Designing a nanobody against proteasome regulatory subunit p27

The target is the probable 26S proteasome regulatory subunit p27 from Torulaspora, possibly a single domain of it: MTNVQLNGSLADPWIVEQVANLEQLSLPQVLELKSHIESELDRNFDRLKGHGADLSSPLITEDGFPRQDIDVLEVRLLRNYLNMLRNDLRAVIDRSQPLLATHSSLPVASQTTSTPTAFAEIYGLIPRSPMHSAGCQNGDKLVSVASVNATNHSNLSFLQQTIQGNANVALPLRILREGQVLDLTVTPTDTWGGSGLLGARFKLI

The starting nanobody, numbered sequentially along its chain: QVQLVESGGALVQPGGSLRLSCAASGFSSRYFDTRWYRQAPGKEREWVAGMPAGGDSTSYEDSVKGRFTISRDDARNTVYLQMNSLKPEDTAVYYCNVNMFRDYWGQGTQVTVSS

Folding the sequences together gives this model.
């Protein structure tokens, strides 16, 4: 994947986004981010070597002129990017340590309502069902239902438990539709004339 | 989970040689600055040698220049200190260090230079 240049500097937009949300990431997401940063470091260290340079050797001659044997501007851009990635990696490693310590016990569900991360797609929506009456459509991406979200749905089992435990209770529902977050309310019921409490099916994404 | 483990310290005669190893785990040492320090009895811990990320601009304390060499084996995730022409004043506990928002230290390895 080719890096996207932003404001005259190298940047990987996915890494930038993930690092900005680091405190909200699950352990698997933190480890994936770490791996991507390390791959980016390896690639850009290779690019720096390919320019005949490193992170610290002088870019000027003893006479005070820029070295003529290297692309000094490109080397400075690469050094800045590598240092940014190293700082990000330090933060990611530090974040991973408490998560690894707690992960060695039973899996812990965590909730976040601030991220637009969807975990399921709605399909098989039945007309006049609770989900249909709430304003859902086939193809909507499920972000959260009450306290259930991408980090704690447990392969949809916590979602199922939450719906079953909240029959006839209005629950907050957050979805993504065409990239837009919509906040809806659904009341699971068995009195709507069809099977199930919601009248929709979910596919993990 | 970040861990540094030093080894290779021994008793050696003046003029002898030793190679110290610092095995790193929980991070890849090629991405961070690693350093060797030493502490003689009754003295403060002092910097000996440094290896920046990328491994290109090694640096040394004046009294060890020309005798000590820091190096890195990325495949083993290990940093070395090759010590030649050892003197009694090199006697100390040698520590490996990495700075990753805070300092991480190994347990140290004892080097004794004595006849």
């Amino acid at each position: 994947m080719t890096n996207v240049q932003l404001n005259g500097s190298l940047a990987d937009p996915w890494i930038v986004e993930q690092v900005a949300n680091l405190e909200q990431l699950s352990l698997p997401q933190v480890l994936e981010l770490k791996s991507h940063i390390e791959s980016e470091l390896d690639r850009n260290f290779d690019r720096l070597k390919g320019h005949g340079a490193d992170l610290s050797s002088p870019l000027i001659t003893e006479d005070g002129f820029p070295r003529q044997d290297i692309d000094v501007l490109e080397v400075r851009l690469l050094r800045n990017y590598l240092n940014m990635l190293r700082n990000d990696l330090r933060a990611v490693i530090d974040r991973s340590q408490p998560l690894l310590a707690t992960h060695s016990s039973l899996p812990v569900a965590s909730q976040t309502t601030s991220t637009p991360t969807a975990f399921a797609e709605i399909y098989g929506l039945i007309p006049r069902s609770p989900m249909h009456s709430a304003g859902c459509q086939n193809g909507d991406k499920l972000v959260s239902v009450a306290s259930v979200n991408a980090t704690n749905h447990s392969n949809l089992s916590f979602l199922q438990q939450t719906i079953q435990g909240n029959a006839n209770v209005a629950l907050p529902l957050r979805i993504l539709r065409e990239g837009q977050v919509l906040d809806l309310t659904v009341t699971p019921t068995d009195t709507w004339g069809g099977s199930g409490l919601l009248g929709a099916r979910f596919k993990l994404i | 989970q970040v861990q540094l483990v030093e080894s290779g310290g021994a008793l050696v005669q003046p003029g002898g040689s030793l190679r110290l190893s610092c095995a790193a785990s929980g991070f890849s040492s090629r991405y961070f600055d690693t350093r060797w320090y030493r502490q003689a009895p009754g003295k403060e811990r002092e910097w000996v040698a440094g290896m920046p990320a990328g491994g290109d601009s090694t640096s040394y304390e004046d009294s060890v220049k020309g005798r000590f060499t820091i190096s890195r084996d990325d495949a083993r995730n290990t940093v070395y200190l090759q010590m030649n022409s050892l003197k009694p004043e090199d006697t100390a506990v040698y520590y490996c260090n990495v700075n990753m928002f805070r300092d991480y230290w190994g347990q140290g390895t004892q080097v004794t230079v004595s006849s």

None of these nanobodies has been made or assayed, so all structures and binding effects are computed predictions.

Round 1. D33E/D56E is predicted to be neutral, so the starting design stays. Lengthening CDR1 residue 33 costs its salt bridge to target Arg86, while CDR2 Glu56, like the aspartate before it, sits near the similarly charged target Asp54. Binder Arg30 gains contacts with target Phe45 and Asp46, which may offset the loss.

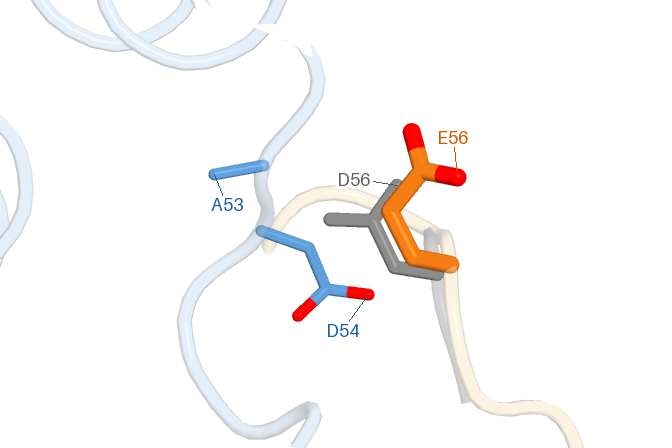
D56E near target Ala53 and Asp54, with the old side chain gray, the new one orange and target residues blue. In every panel, a dashed line is a polar contact in that particular model; only those that persist from model to model count as bonds in the text.

Round 2. F32W is predicted to improve binding and is carried forward. In CDR1, Phe32 packs against target Leu89, Arg90 and Ile93; tryptophan keeps the first two and trades Ile93 for Arg86, which binder Ala53 stops packing against. The broader ring probably suits a leucine flanked by arginines, whose long side chains can lie against aromatic faces.

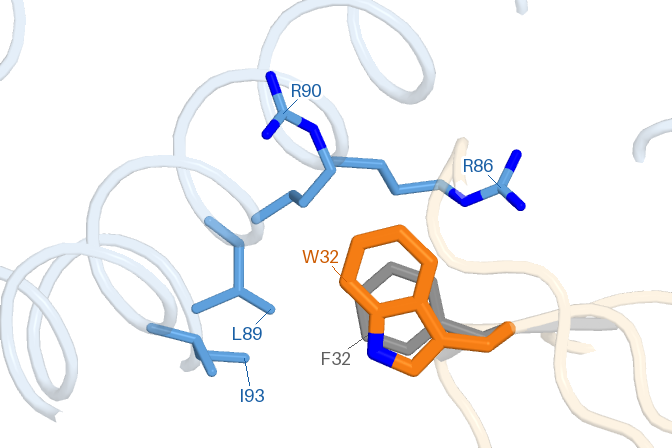
F32W with target Arg86, Leu89, Arg90 and Ile93.

Round 3. R30D/G54T scores far below the best design so far and is dropped. Binder Arg30 forms a salt bridge with target Asp42, and CDR2 Gly54 only grazes target Phe45, but the variant cannot be placed reliably. Charge repulsion at 30 or crowding at 54 could be responsible.

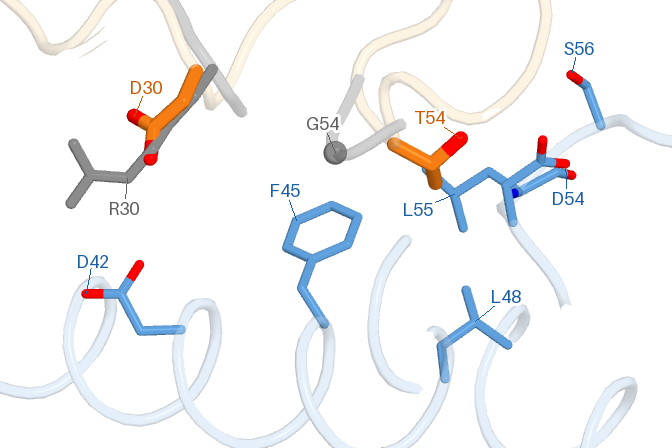
R30D/G54T laid onto the earlier pose, near target Asp42, Phe45 and Leu55.

Round 4. Y31F/P52E is predicted to be beneficial, and both edits are kept. The binder shifts, and CDR1 residue 31 gives up its hydrogen bonds and its contact with target Leu89 while still packing against Glu38, Leu41, Asp42 and Phe45. In CDR2, Pro52 hardly reaches target Ser56, whereas Glu52 hydrogen-bonds to that serine and the Leu55 backbone. Binder Ser57 also gains a hydrogen bond to target Asp54. These bonds may outweigh having Glu52 close to the negative Asp54, but neither edit can be credited alone.

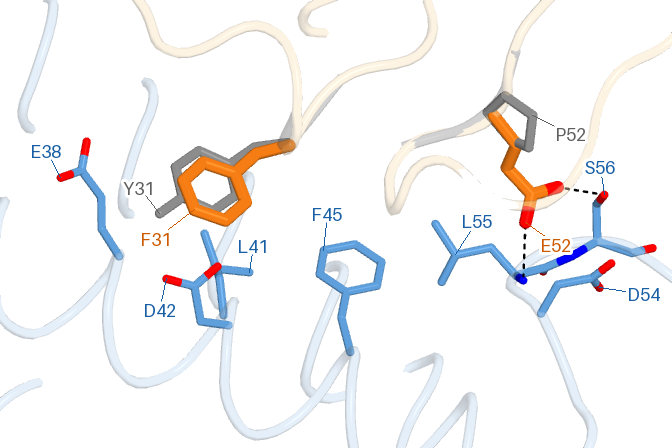
Y31F/P52E with target Glu38, Leu41, Asp42, Phe45, Asp54, Leu55 and Ser56.

Round 5. F31L/M100F is a much poorer predicted binder and is set aside. In a shifted pose, Leu31 retains target Glu38, Leu41 and Phe45 and makes a backbone hydrogen bond to Arg86, but loses Asp42. In CDR3, Phe100 packs against target Arg90 in place of Met100's backbone hydrogen bond, and binder residues 101 and 102 lose packing. Either edit could be the cause.

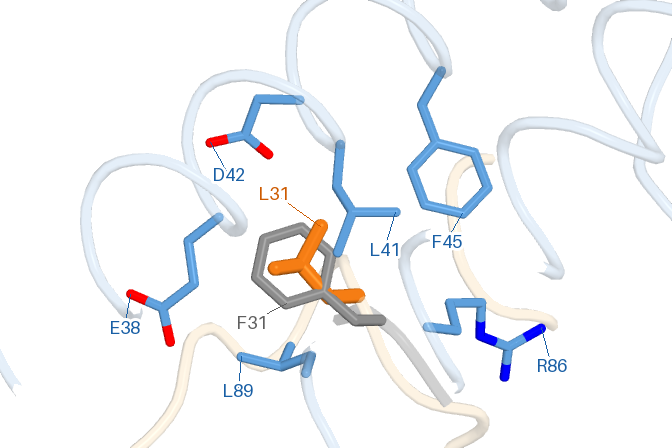
F31L with target Glu38, Leu41, Asp42, Phe45, Arg86 and Leu89.

Round 6. F101Y scores level with the best design so far and is not adopted. CDR3 Phe101 rests on target Arg86 and Asn87; after a change of pose, tyrosine instead packs against Asp94 and hydrogen-bonds to it. The two sets of contacts appear to be worth about the same.

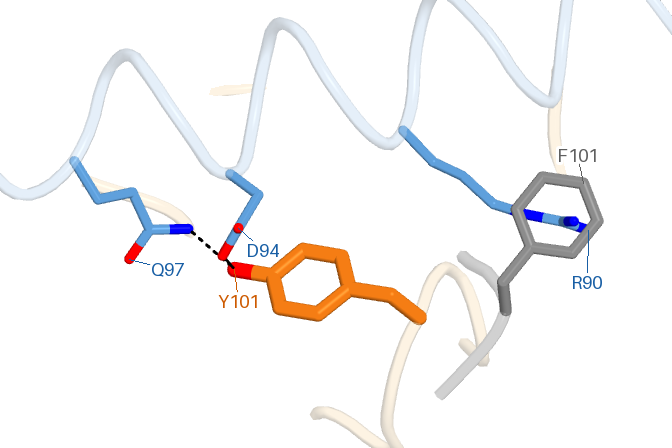
F101Y with target Arg90, Asp94 and Gln97.

Round 7. F31D is expected to hurt binding severely and is discarded. No dependable pose emerges. Aspartate removes the ring that covers target Leu41 and Phe45 and would put a negative charge between Glu38 and Asp42, so lost packing and repulsion probably both contribute.

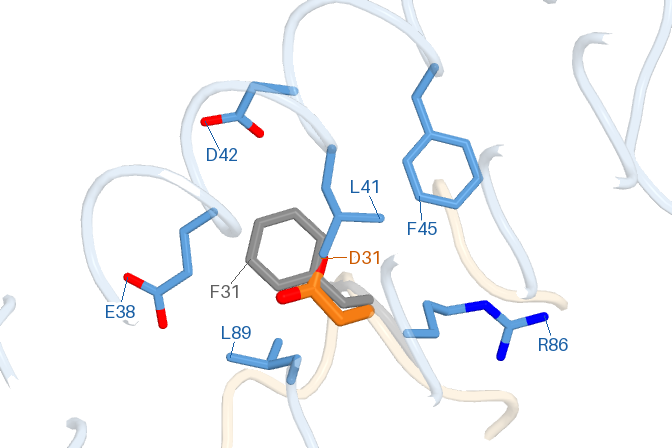
F31D laid onto the earlier pose, near target Glu38, Leu41, Asp42 and Phe45.

Round 8. E52Y is predicted to be strongly deleterious, so Glu52 stays. Tyrosine only brushes target Ser56, forfeiting both of glutamate's hydrogen bonds and its packing on Asp54 and Leu55. The pose moves, and binder Phe101 leaves target Arg86 and Asn87. Glutamate's fit to this loop seems to matter more than relieving the repulsion from Asp54.

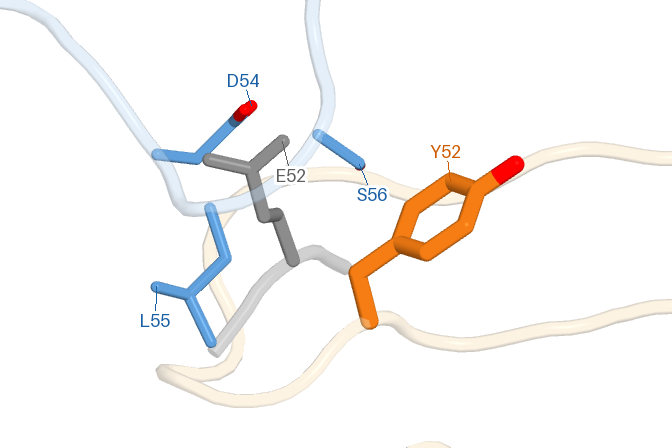
E52Y with target Asp54, Leu55 and Ser56.

Round 9. S28R is a better predicted binder and becomes the best design so far. CDR1 Ser28 makes only marginal contact with target Glu38, whereas arginine forms a salt bridge with Asp42 and packs against Gly165. Binder Arg30 also gains a salt bridge to target Asp46. A long, positive side chain plausibly complements this acidic helix face.

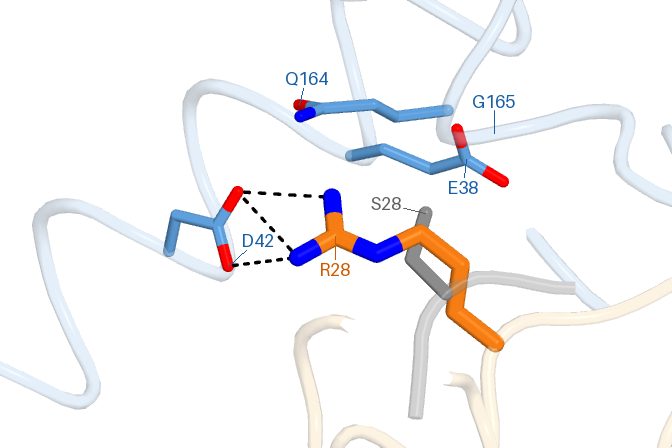
S28R with target Glu38, Asp42, Gln164 and Gly165.

Round 10. A53V is predicted to impair binding sharply and is not kept. CDR2 Ala53 lightly touches target Phe45, Leu55 and Arg86, and valine packs against all three. However, binder Trp32 loses target Arg86, and Glu52 loses its hydrogen bond to the target's Leu55 backbone. The branched side chain seems to gain its contacts at its neighbors' expense.

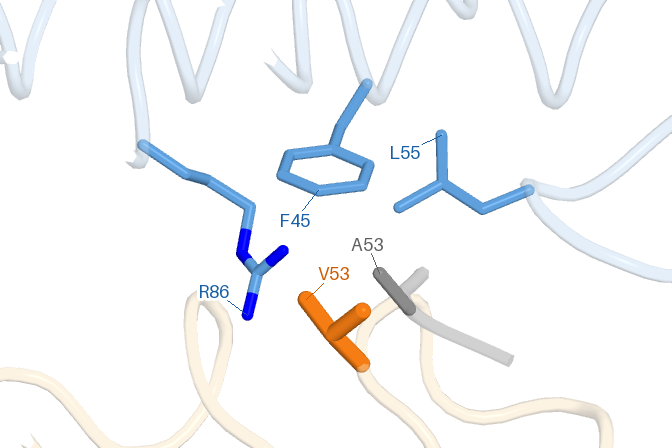
A53V with target Phe45, Leu55 and Arg86.

Round 11. W32Y/A53L scores far below the best design so far and is abandoned. The binder repositions, and Tyr32 leaves tryptophan's site on target Arg86, Leu89 and Arg90 to hydrogen-bond with Lys34 and Glu38 and pack against Lys34 and Ile93. Leu53 packs on target Arg86 and bonds to it through its backbone, while binder Phe31 loses both Arg86 and Phe45. The new contacts apparently cannot replace the old, though the edits' separate effects are unknown.

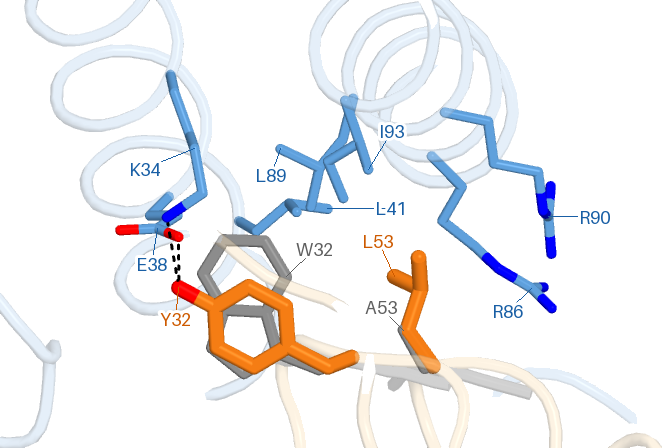
W32Y/A53L with target Lys34, Glu38, Arg86, Leu89, Arg90 and Ile93.

Round 12. F31Y/W32F, which restores two starting residues, is expected to hurt considerably and is dropped. Tyr31 regains hydrogen bonds to target Asp42 and the Glu38 backbone and touches Leu89, but loses Phe45 and its backbone bond to Arg86. Phe32 exchanges Arg86 for Ile93. Round 2 suggests that losing tryptophan explains at least part of the decline.

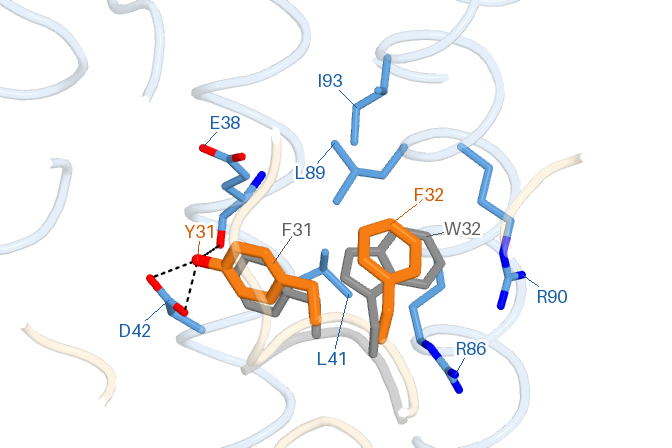
F31Y/W32F with target Glu38, Leu41, Asp42, Arg86, Leu89, Arg90 and Ile93.

Round 13. F31D/E52V is predicted to be highly deleterious and is discarded. The variant has no credible placement. Valine's side chain cannot reproduce Glu52's hydrogen bonds to target Leu55 and Ser56, but removing the Phe31 ring with aspartate has the same effect alone in round 7, so little can be concluded about valine.

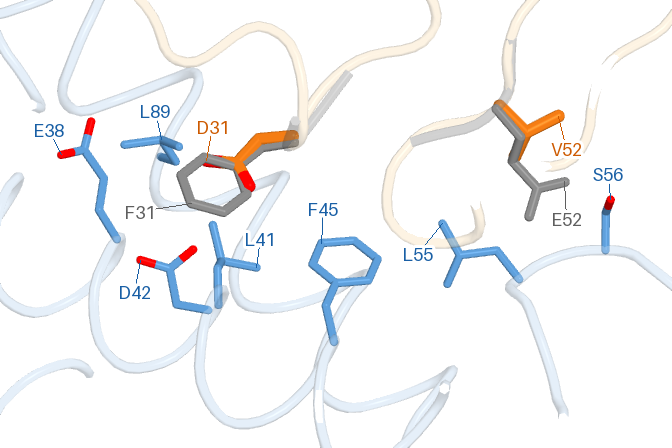
F31D/E52V laid onto the earlier pose, near target Leu41, Asp42, Phe45, Leu55 and Ser56.

Round 14. A53P is predicted to leave binding essentially unchanged, and alanine is retained. Proline turns light contact with target Phe45 and Leu55 into firmer packing. Unlike valine and leucine, it does not press on target Arg86, which may be why its compact ring is tolerated.

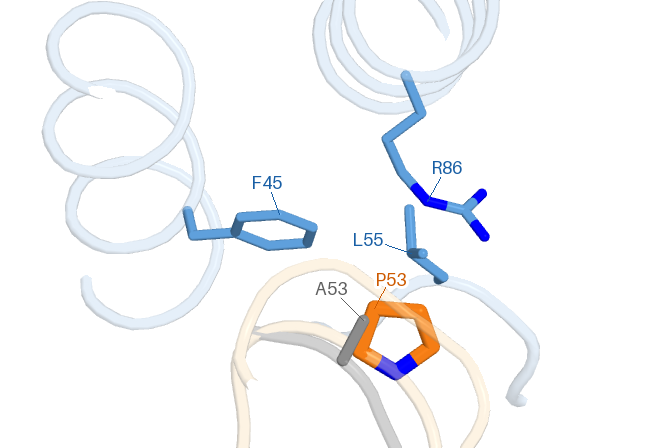
A53P with target Phe45, Leu55 and Arg86.

Round 15. G54I/S57N scores far below the best design so far and is not adopted. Ile54 packs against target Phe45 and Leu55, where glycine only skims Phe45, and Asn57 preserves serine's hydrogen bond to target Asp54. Binder Glu52, however, loses its packing and hydrogen bond with target Leu55. Crowding by isoleucine is a plausible cause, but asparagine cannot be ruled out.

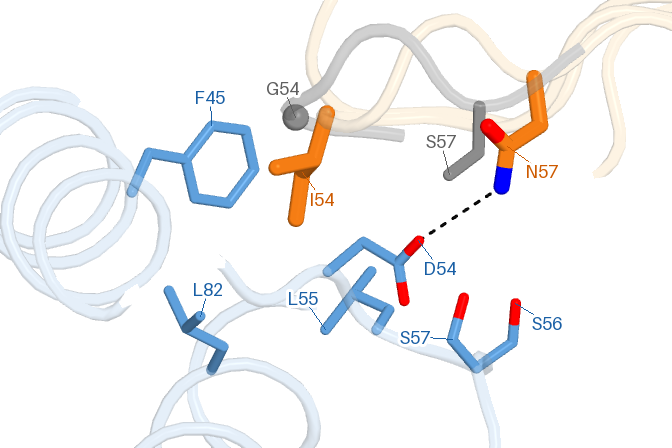
G54I/S57N near target Phe45, Asp54, Leu55 and Ser56.

The best design overall comes from round 9 and carries S28R/Y31F/F32W/P52E. It is a far better predicted binder than the start, with a confidently modelled interface: QVQLVESGGALVQPGGSLRLSCAASGFRSRFWDTRWYRQAPGKEREWVAGMEAGGDSTSYEDSVKGRFTISRDDARNTVYLQMNSLKPEDTAVYYCNVNMFRDYWGQGTQVTVSS

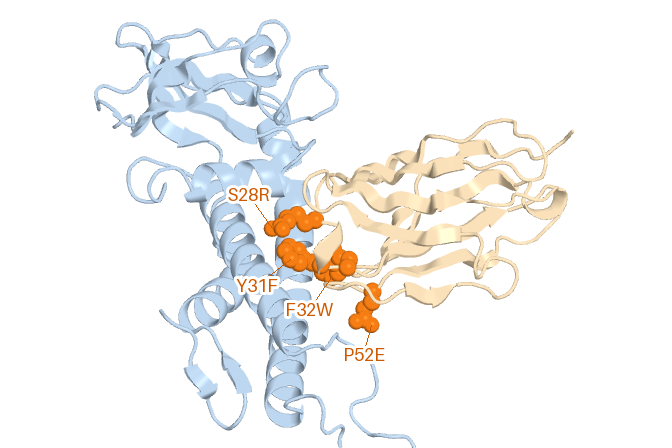
The final complex, with the target pale blue, the binder pale orange and changed side chains as orange spheres.

For this target, the predictions favor a CDR1 that combines positive charge with aromatic packing. Arginines at binder positions 28 and 30 meet target Asp42 and Asp46, Phe31 covers Leu41 and Phe45, and Trp32 lies against Arg86, Leu89 and Arg90. In CDR2, they favor glutamate at 52, hydrogen-bonded to the target's Leu55 and Ser56, with compact neighbors: alanine or proline at 53 and probably glycine at 54. Binder Asp56 and Ser57 add links to target Lys49 and Asp54. In CDR3, Met100 bonds to target Arg90 through its backbone, and position 101 accepts phenylalanine or tyrosine near Asp94.

The predictions disfavor aspartate at binder position 31, tyrosine at 52 and valine at 53. Less certainly, since these edits come only in pairs, they also argue against negative charge at 30 and extra bulk at 54. Added packing in CDR2 is not expected to help when it costs Glu52 its hold on the target loop.